# Replacing side chains on a minibinder for a methyl-accepting transducer protein

The surface covered by the binder was a long, mostly helical stretch of leucine, isoleucine, valine and alanine, interspersed with charged residues. It belonged to a methyl-accepting transducer domain-containing protein from Pseudomonadota.

Target sequence, possibly a single domain: MADDNLNFTAVQNDLCVAMDDIFDVRASIEGAQALSEKISGAGEGVPRILERAADGLVRIANALDSISLAISELKKGGVNV

Starting minibinder, 79 residues: SEEEIKEKIRRNYRKIRRLFGRTIALLKRVIELVEPDEDSEDEDSKRRRALKKAVEAIIEAVKKDMKKSSKAIIAVLNQ

Modelled complex:
């Protein structure tokens, strides 16, 4: 029943869910950014900081995708041609 | 090789940890900048409270994603 590659597939599914959740969080940050633009006296820095946070989430999602691709290579590396 | 692939995963995991920390720090800075300092029920004060609440929820969502991602990645590295 147990196969070492079964765990790899389960991890890849979990990473996919995490990436989807990150894009949902990014959308929430964009909403917060729009709200921050309506606050007088908050200064110009708050929307810029929120933009940087959203960019950071995109970079995290890209790194998660790179890990998922590397896991696919591990699955192939365990099987001879 | 398998070890080269795992090292690639470790490099990306370190990057992810750094980016999560940086992202959370940025979001906390937003809360500091918009923290109400005034006794006011005007529209701007209401917007500040709504923004703070939204950002706090975002921080919690980021922390949950970080924990989920870390657990998954560590499981692969321990295979």
């Amino acid at each position: 029943m147990a196969d070492d590659n079964l765990n790899f597939t389960a991890v890849q599914n979990d990473l996919c869910v995490a990436m989807d959740d990150i894009f949902d969080v990014r959308a929430s940050i964009e909403g917060a950014q729009a709200l921050s633009e309506k606050i007088s006296g908050a200064g110009e820095g708050v929307p810029r900081i929120l933009e940087r946070a959203a960019d950071g989430l995109v970079r995290i999602a890209n790194a998660l995708d790179s890990i998922s691709l590397a896991i696919s290579e591990l699955k192939k590396g365990g099987v001879n041609v | 090789s398998e070890e080269e692939i795992k090292e690639k995963i470790r490099r990306n995991y370190r990057k992810i940890r750094r980016l999560f920390g940086r992202t959370i720090a940025l979001l906390k800075r937003v809360i500091e900048l918009v923290e109400p300092d005034e006794d006011s029920e005007d529209e701007d004060s209401k917007r500040r409270r709504a923004l703070k609440k939204a950002v706090e929820a975002i921080i919690e969502a980021v922390k949950k994603d970080m924990k989920k991602s870390s657990k998954a990645i560590i499981a692969v590295l321990n295979q």

All structures and binding changes described here were computed from predicted interfaces, and none was measured.

The binder's first helix lay along the target from Val46 to Leu74. Its second ran from target Ser40 back to Phe8, also reaching Ile67 and Ile71. Each step made one or two replacements in the working design, the best binder up to that point.

## Step 1: p.Gln79Ser

The first replacement modeled was p.Gln79Ser, and it appeared to leave binding unaffected. The binder's terminal glutamine had rested against target Phe8, which the shorter serine only grazed. Binder Arg47 also lost its hydrogen bond to the backbone of target Lys38. The starting design was retained.

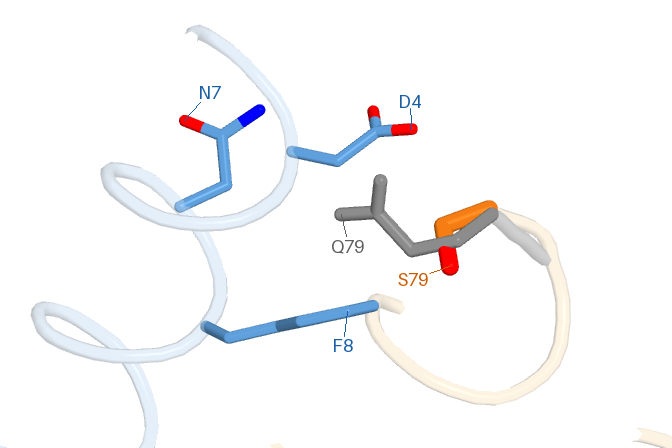
The p.Gln79Ser site, with the old side chain gray, the new one orange, and target Asp4, Asn7 and Phe8 blue. In every panel, a dashed line is a polar contact in that particular model; some don't hold up in repeat predictions, and the text doesn't count them.

## Step 2: p.Thr23Ile and p.Gln79Ser

Following p.Thr23Ile and p.Gln79Ser, the complex was predicted to be far less stable, and both were discarded. Binder Thr23 had sat against target Ala53 and Leu57, but the variant could not be placed reliably. Since Ser79 alone had been neutral, suspicion fell on isoleucine, perhaps too bulky for that spot.

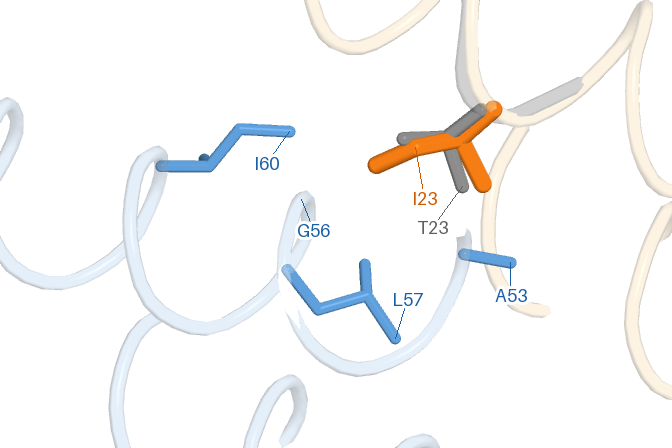
The p.Thr23Ile site with target Ala53, Gly56, Leu57 and Ile60.

## Step 3: p.Glu2Asp and p.Asn12Leu

The variant with p.Glu2Asp and p.Asn12Leu was dropped, with far worse predicted binding. The binder took a different pose: its residue 2 moved from target Leu74 to Ile39, and residue 12 from target Ile67 to Ser28 and Ile29. A new hydrophobic side chain may have favored a competing arrangement.

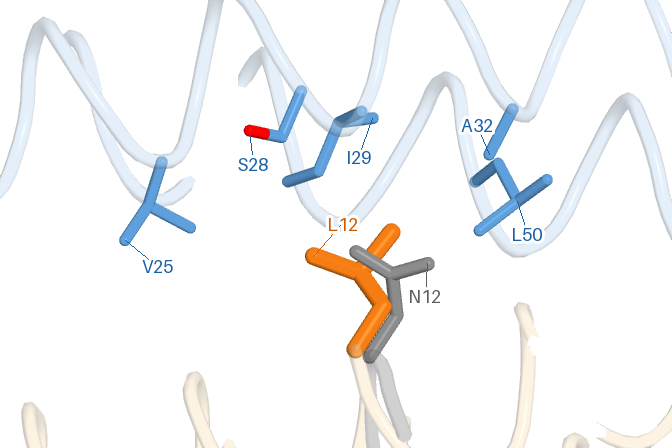
The p.Asn12Leu site, with the old binder laid onto the new pose, near target Val25, Ser28 and Ile29.

## Step 4: p.Val55Leu

When p.Val55Leu was modeled, it appeared to enhance binding greatly, and it entered the working design. Valine had lightly touched target Ala32, whereas leucine brushed both Ala32 and Leu50. Binder Glu2 lost contact with target Leu74. These small changes did not explain so large a gain, though the longer side chain may have better filled the space between the target's helices.

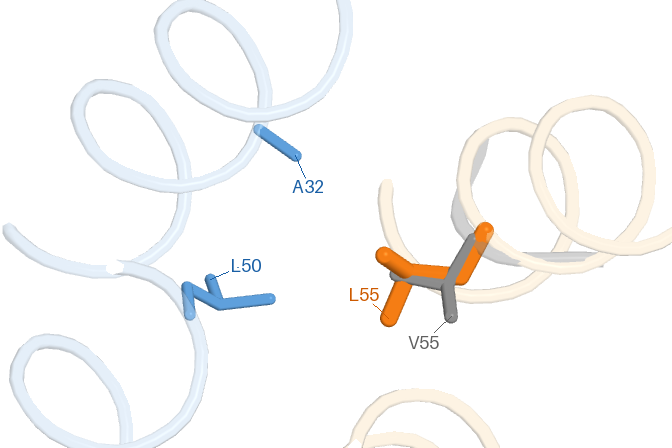
The p.Val55Leu site with target Ala32 and Leu50.

## Step 5: p.Arg47Lys and p.Leu55Phe

After p.Arg47Lys and p.Leu55Phe, the modeled complex was far less stable, so neither was kept. Lysine still met target Ile39 but lost arginine's packing and backbone hydrogen bond with target Lys38. Phenylalanine pressed more closely on target Ala32 and Leu50, while contacts with target Ile22 and Ile60 were lost elsewhere. The missing bond, an oversized ring or both could have been responsible.

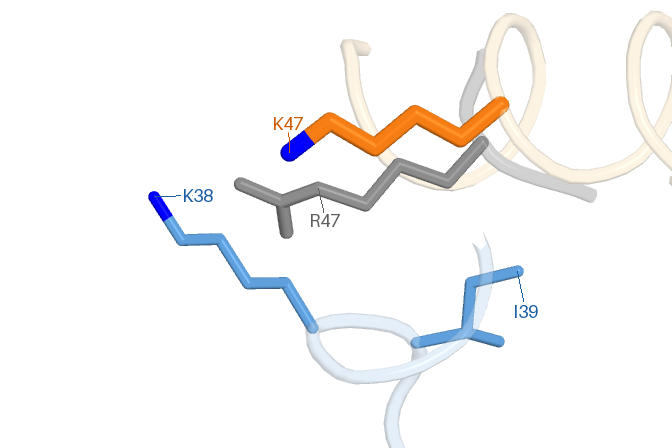
The p.Arg47Lys site with target Lys38 and Ile39.

## Step 6: p.Leu26Asn and p.Ala72Leu

The variant with p.Leu26Asn and p.Ala72Leu was a keeper, predicted to bind better, and both joined Leu55 in the working design. Binder Asn26 kept target Ile49 but gave up Arg52 and Ala53. Binder Leu72 settled against target Val11, Asp14 and Leu15, which alanine had hardly reached. Burying that largely nonpolar patch was a plausible benefit, but neither replacement was tested alone.

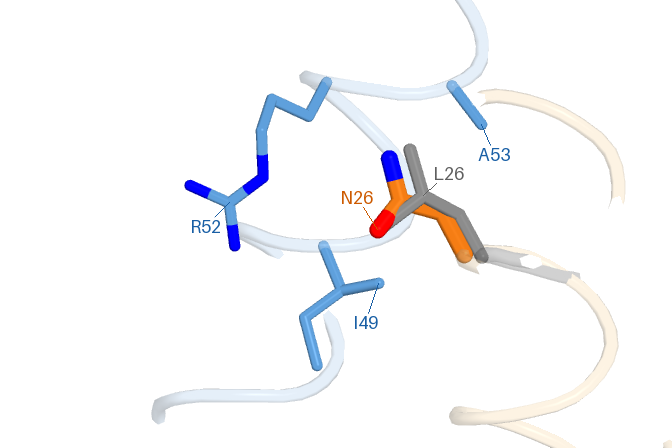
The p.Leu26Asn site with target Ile49, Arg52 and Ala53.

## Step 7: p.Ala50Glu

Modeling p.Ala50Glu suggested essentially unchanged binding, so alanine stayed. Glutamate leaned against target Leu35, which alanine had only skimmed. A side chain with a charged tip may have had little to gain from a hydrocarbon neighbor.

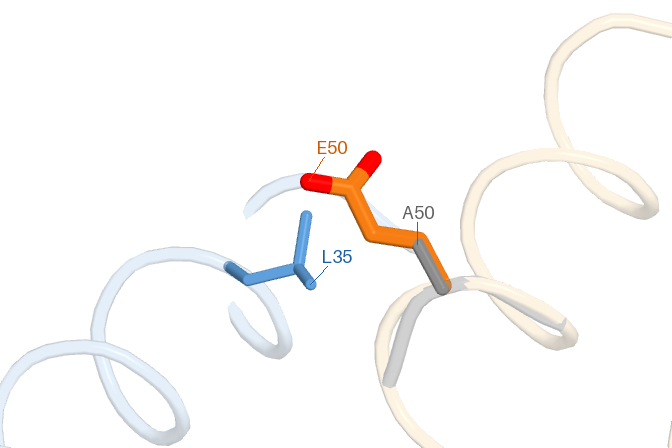
The p.Ala50Glu site with target Leu35.

## Step 8: p.Glu2Asp and p.Gln79Ser

Following p.Glu2Asp and p.Gln79Ser, the complex was predicted to be about equally stable, and neither was adopted. Binder residue 2 shifted from target Val79 to Leu74. Serine kept target Phe8 but lost glutamine's packing and backbone hydrogen bond with target Leu6. The tolerance of aspartate here pointed to p.Asn12Leu as the likelier problem in step 3, although the background differed.

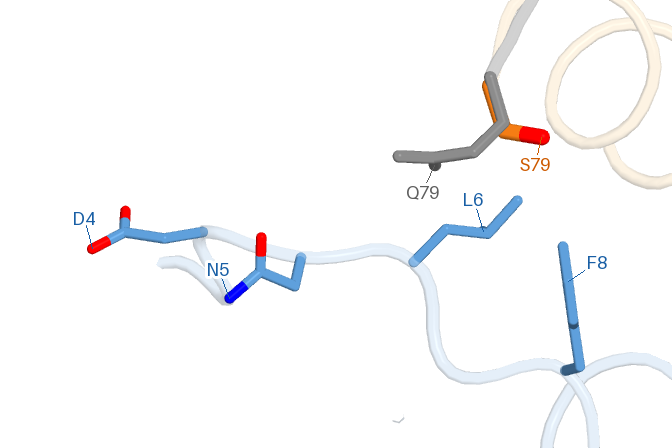
The p.Gln79Ser site with target Asp4, Asn5, Leu6 and Phe8.

## Step 9: p.Tyr13Asn and p.Val62Ala

The variant with p.Tyr13Asn and p.Val62Ala brought no predicted gain or loss and was set aside. Binder residue 13 stayed at the fringe of target Ile67. Alanine lost valine's contact with target Leu57 and only grazed Val25, while binder Phe20 picked up target Ile22 and Ile60, possibly compensating.

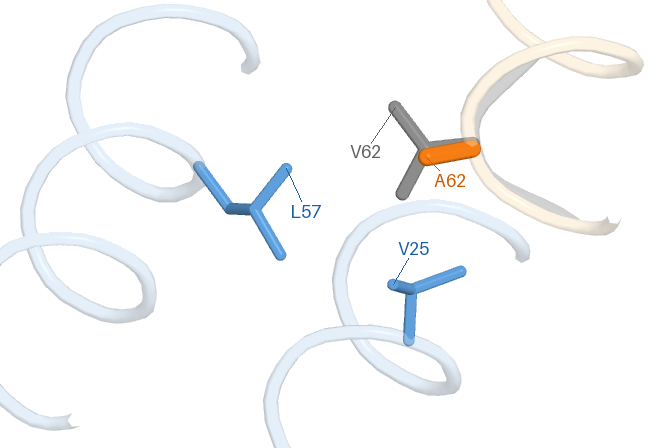
The p.Val62Ala site with target Val25 and Leu57.

## Step 10: p.Lys67Glu

The replacement modeled here was p.Lys67Glu, which appeared to leave binding unaffected and was not kept. Neither side chain made lasting contact with the target, probably explaining why reversing the charge mattered so little.

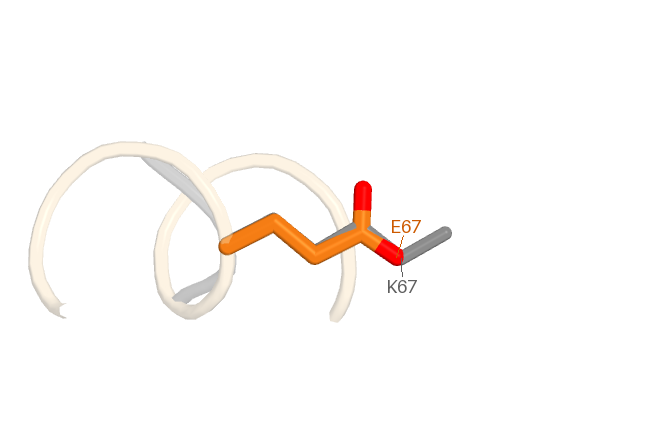
The p.Lys67Glu site, with no target residue near enough to draw.

## Step 11: p.Leu19Val and p.Ala75Trp

With p.Leu19Val and p.Ala75Trp, the computed complex was about as stable as before, and the working design stood. Valine preserved leucine's contacts with target Arg59 and Ile60 and added Gly56. Tryptophan reached beyond target Leu6 to Asn7, Phe8 and Val11, but binder Val76 lost its hold on that leucine. The ring may have partly traded one contact for another.

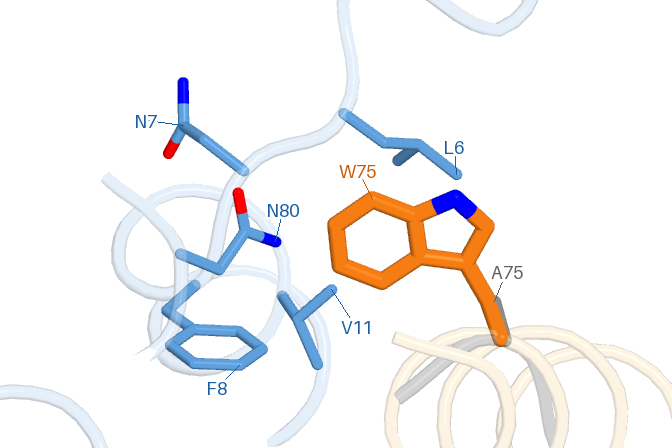
The p.Ala75Trp site with target Leu6, Asn7, Phe8 and Val11.

## Step 12: p.Val62Tyr and p.Met66Ile

The variant with p.Val62Tyr and p.Met66Ile was predicted to bind no better or worse, and was left behind. Tyrosine kept target Leu57 and added Ile22 and Ile60, while isoleucine sat closer to target Ile60 than methionine had. However, binder Thr23 lost target Leu57 and binder Ile58 lost target Val25, suggesting that packing had merely been redistributed.

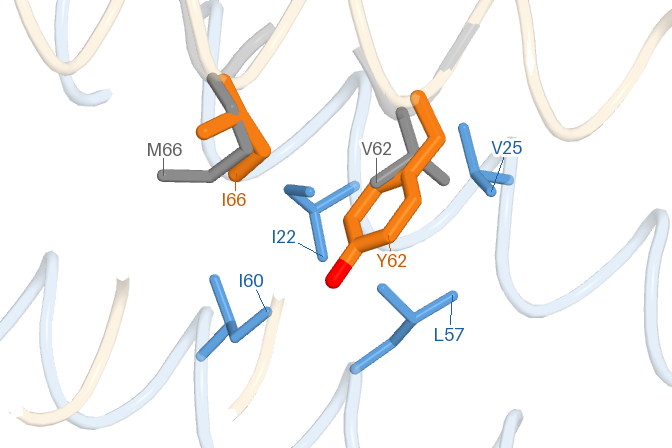
The p.Val62Tyr and p.Met66Ile sites with target Ile22, Val25, Leu57 and Ile60.

## Step 13: p.Phe20Ile and p.Asn26Glu

Modeled together, p.Phe20Ile and p.Asn26Glu appeared to make little difference to binding, and neither was retained. Binder residue 20 remained in faint contact with target Ile60. Glutamate kept target Ile49, adding a salt bridge to Arg52 and a hydrogen bond to the backbone of Ala53. The cost of stripping water from a carboxylate may have offset those bonds.

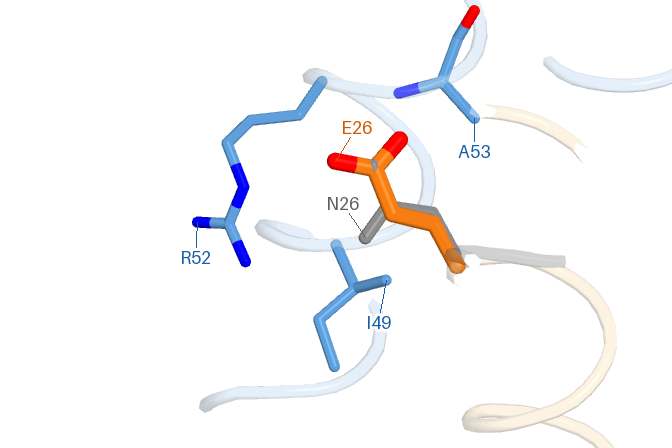
The p.Asn26Glu site with target Ile49, Arg52 and Ala53.

## Step 14: p.Ala50Met

Following p.Ala50Met, the predicted stability of the complex was about the same, so alanine again stayed. Like glutamate, methionine made fuller contact with target Leu35. With neither a charged nor a nonpolar extension helping, that contact seemed to be worth little.

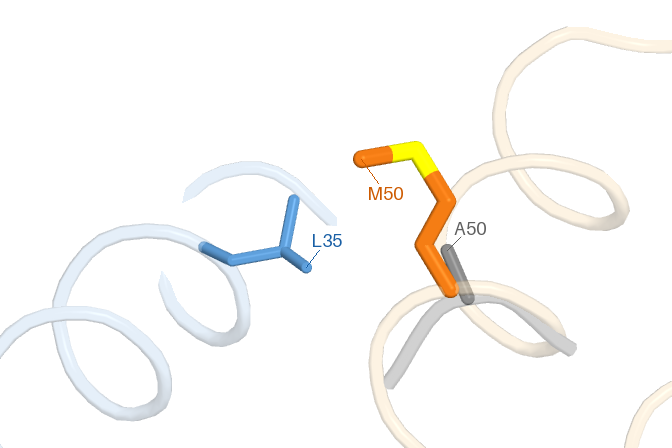
The p.Ala50Met site with target Leu35.

## Step 15: p.Leu19Phe

The p.Leu19Phe variant showed neither gain nor loss in computed binding and was passed over. The ring met target Arg59 and Ile60, just as leucine and valine had, suggesting a position that accepted nonpolar side chains of several sizes.

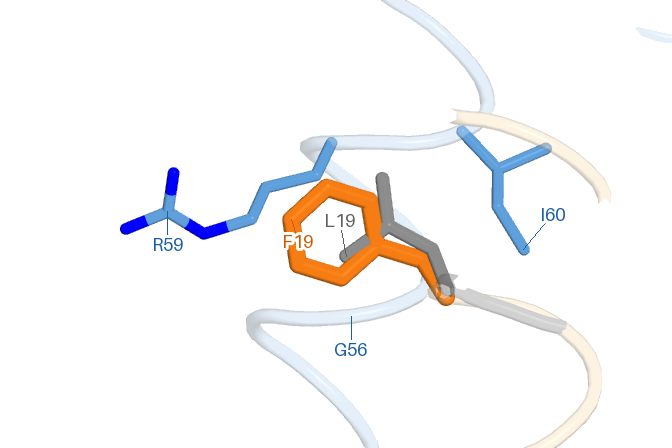
The p.Leu19Phe site with target Gly56, Arg59 and Ile60.

## Step 16: p.Leu27Phe and p.Leu55Met

The pair modeled in this case, p.Leu27Phe and p.Leu55Met, appeared to leave binding unaffected and was not carried forward. Phenylalanine kept leucine's contacts with target Ile29 and Ala53. Methionine lay more firmly against target Leu50 but no longer brushed Ala32. Its flexible chain may have offered a reach similar to leucine's.

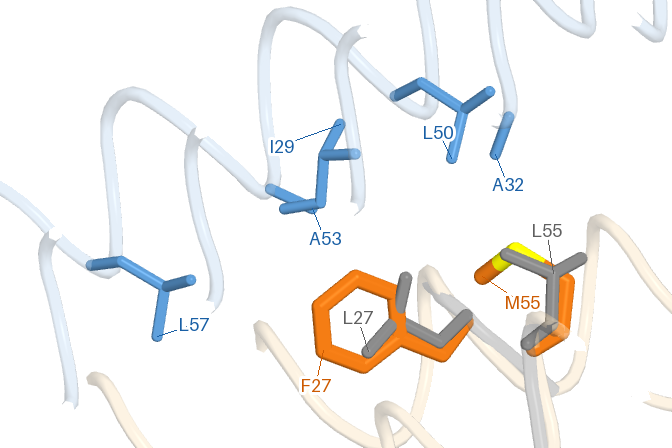
The p.Leu27Phe and p.Leu55Met sites with target Ile29, Ala32, Leu50 and Ala53.

## Step 17: p.Glu2Lys and p.Leu33Phe

After p.Glu2Lys and p.Leu33Phe, the complex was predicted to be about equally stable, and the working design was unchanged. Lysine left target Val79 and only skimmed Leu74, while phenylalanine covered target Val46 as leucine had. Elsewhere, binder Lys68 formed a salt bridge with target Asp21, and binder Arg29 approached the like-charged target Arg52, effects that may have canceled.

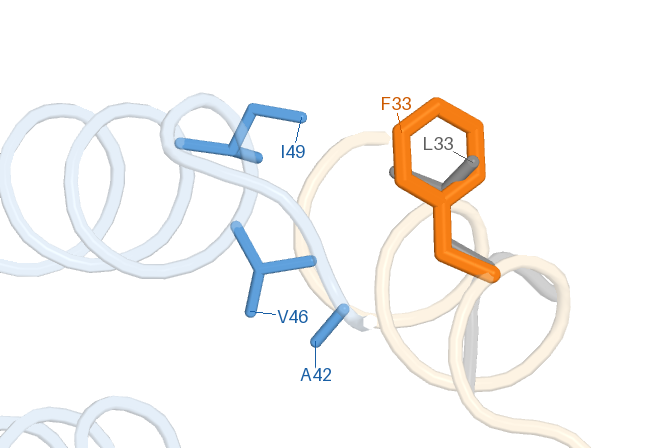
The p.Leu33Phe site with target Ala42, Val46 and Ile49.

## The design with p.Leu26Asn, p.Val55Leu and p.Ala72Leu

The best design overall came from step 6 and carried these three replacements. It was predicted to bind far better than the start, with a confidently modeled interface.

Final sequence: SEEEIKEKIRRNYRKIRRLFGRTIANLKRVIELVEPDEDSEDEDSKRRRALKKALEAIIEAVKKDMKKSSKLIIAVLNQ

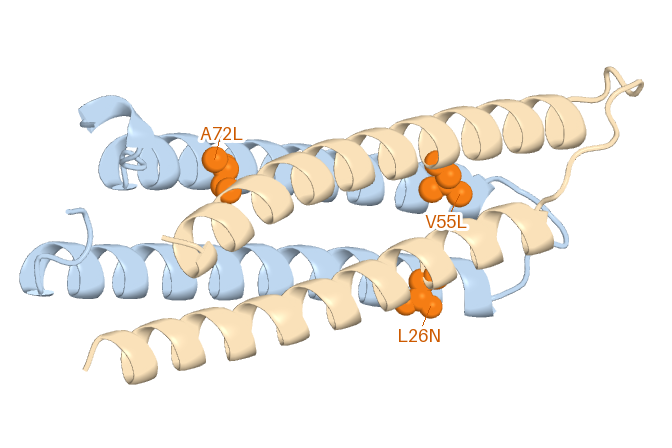
The whole final complex, with the target pale blue, the binder pale orange and the side chains that differ from the start as orange spheres.

## What the predictions favored against this target

The predictions favored a long nonpolar face across both binder helices. On the first, Ile5, Ile9, Ile16, Leu19, Leu27, Val30 and Leu33 followed the target from Leu74 back to Val46. On the second, Leu51, Ile58 and Val76 covered the regions around target Leu35, Ile29 and Phe8, respectively.

The clearest preference was at binder position 55, facing target Ala32 and Leu50: leucine far outdid valine, and methionine was tolerated in a pair. Leucine at binder position 72, over target Val11 and Leu15, was favored together with asparagine at 26. Binder Asp44, Arg47 and Arg48 supplied hydrogen bonds to the target around Lys38 and Ser40.

The changes to avoid, each implicated only within a pair, were isoleucine at binder position 23, leucine at 12, and lysine at 47 combined with phenylalanine at 55. Larger side chains at binder positions 19, 50, 62 and 75, or a salt bridge from 26, brought no predicted advantage in the variants tried, so added contact alone was a poor guide to improvement.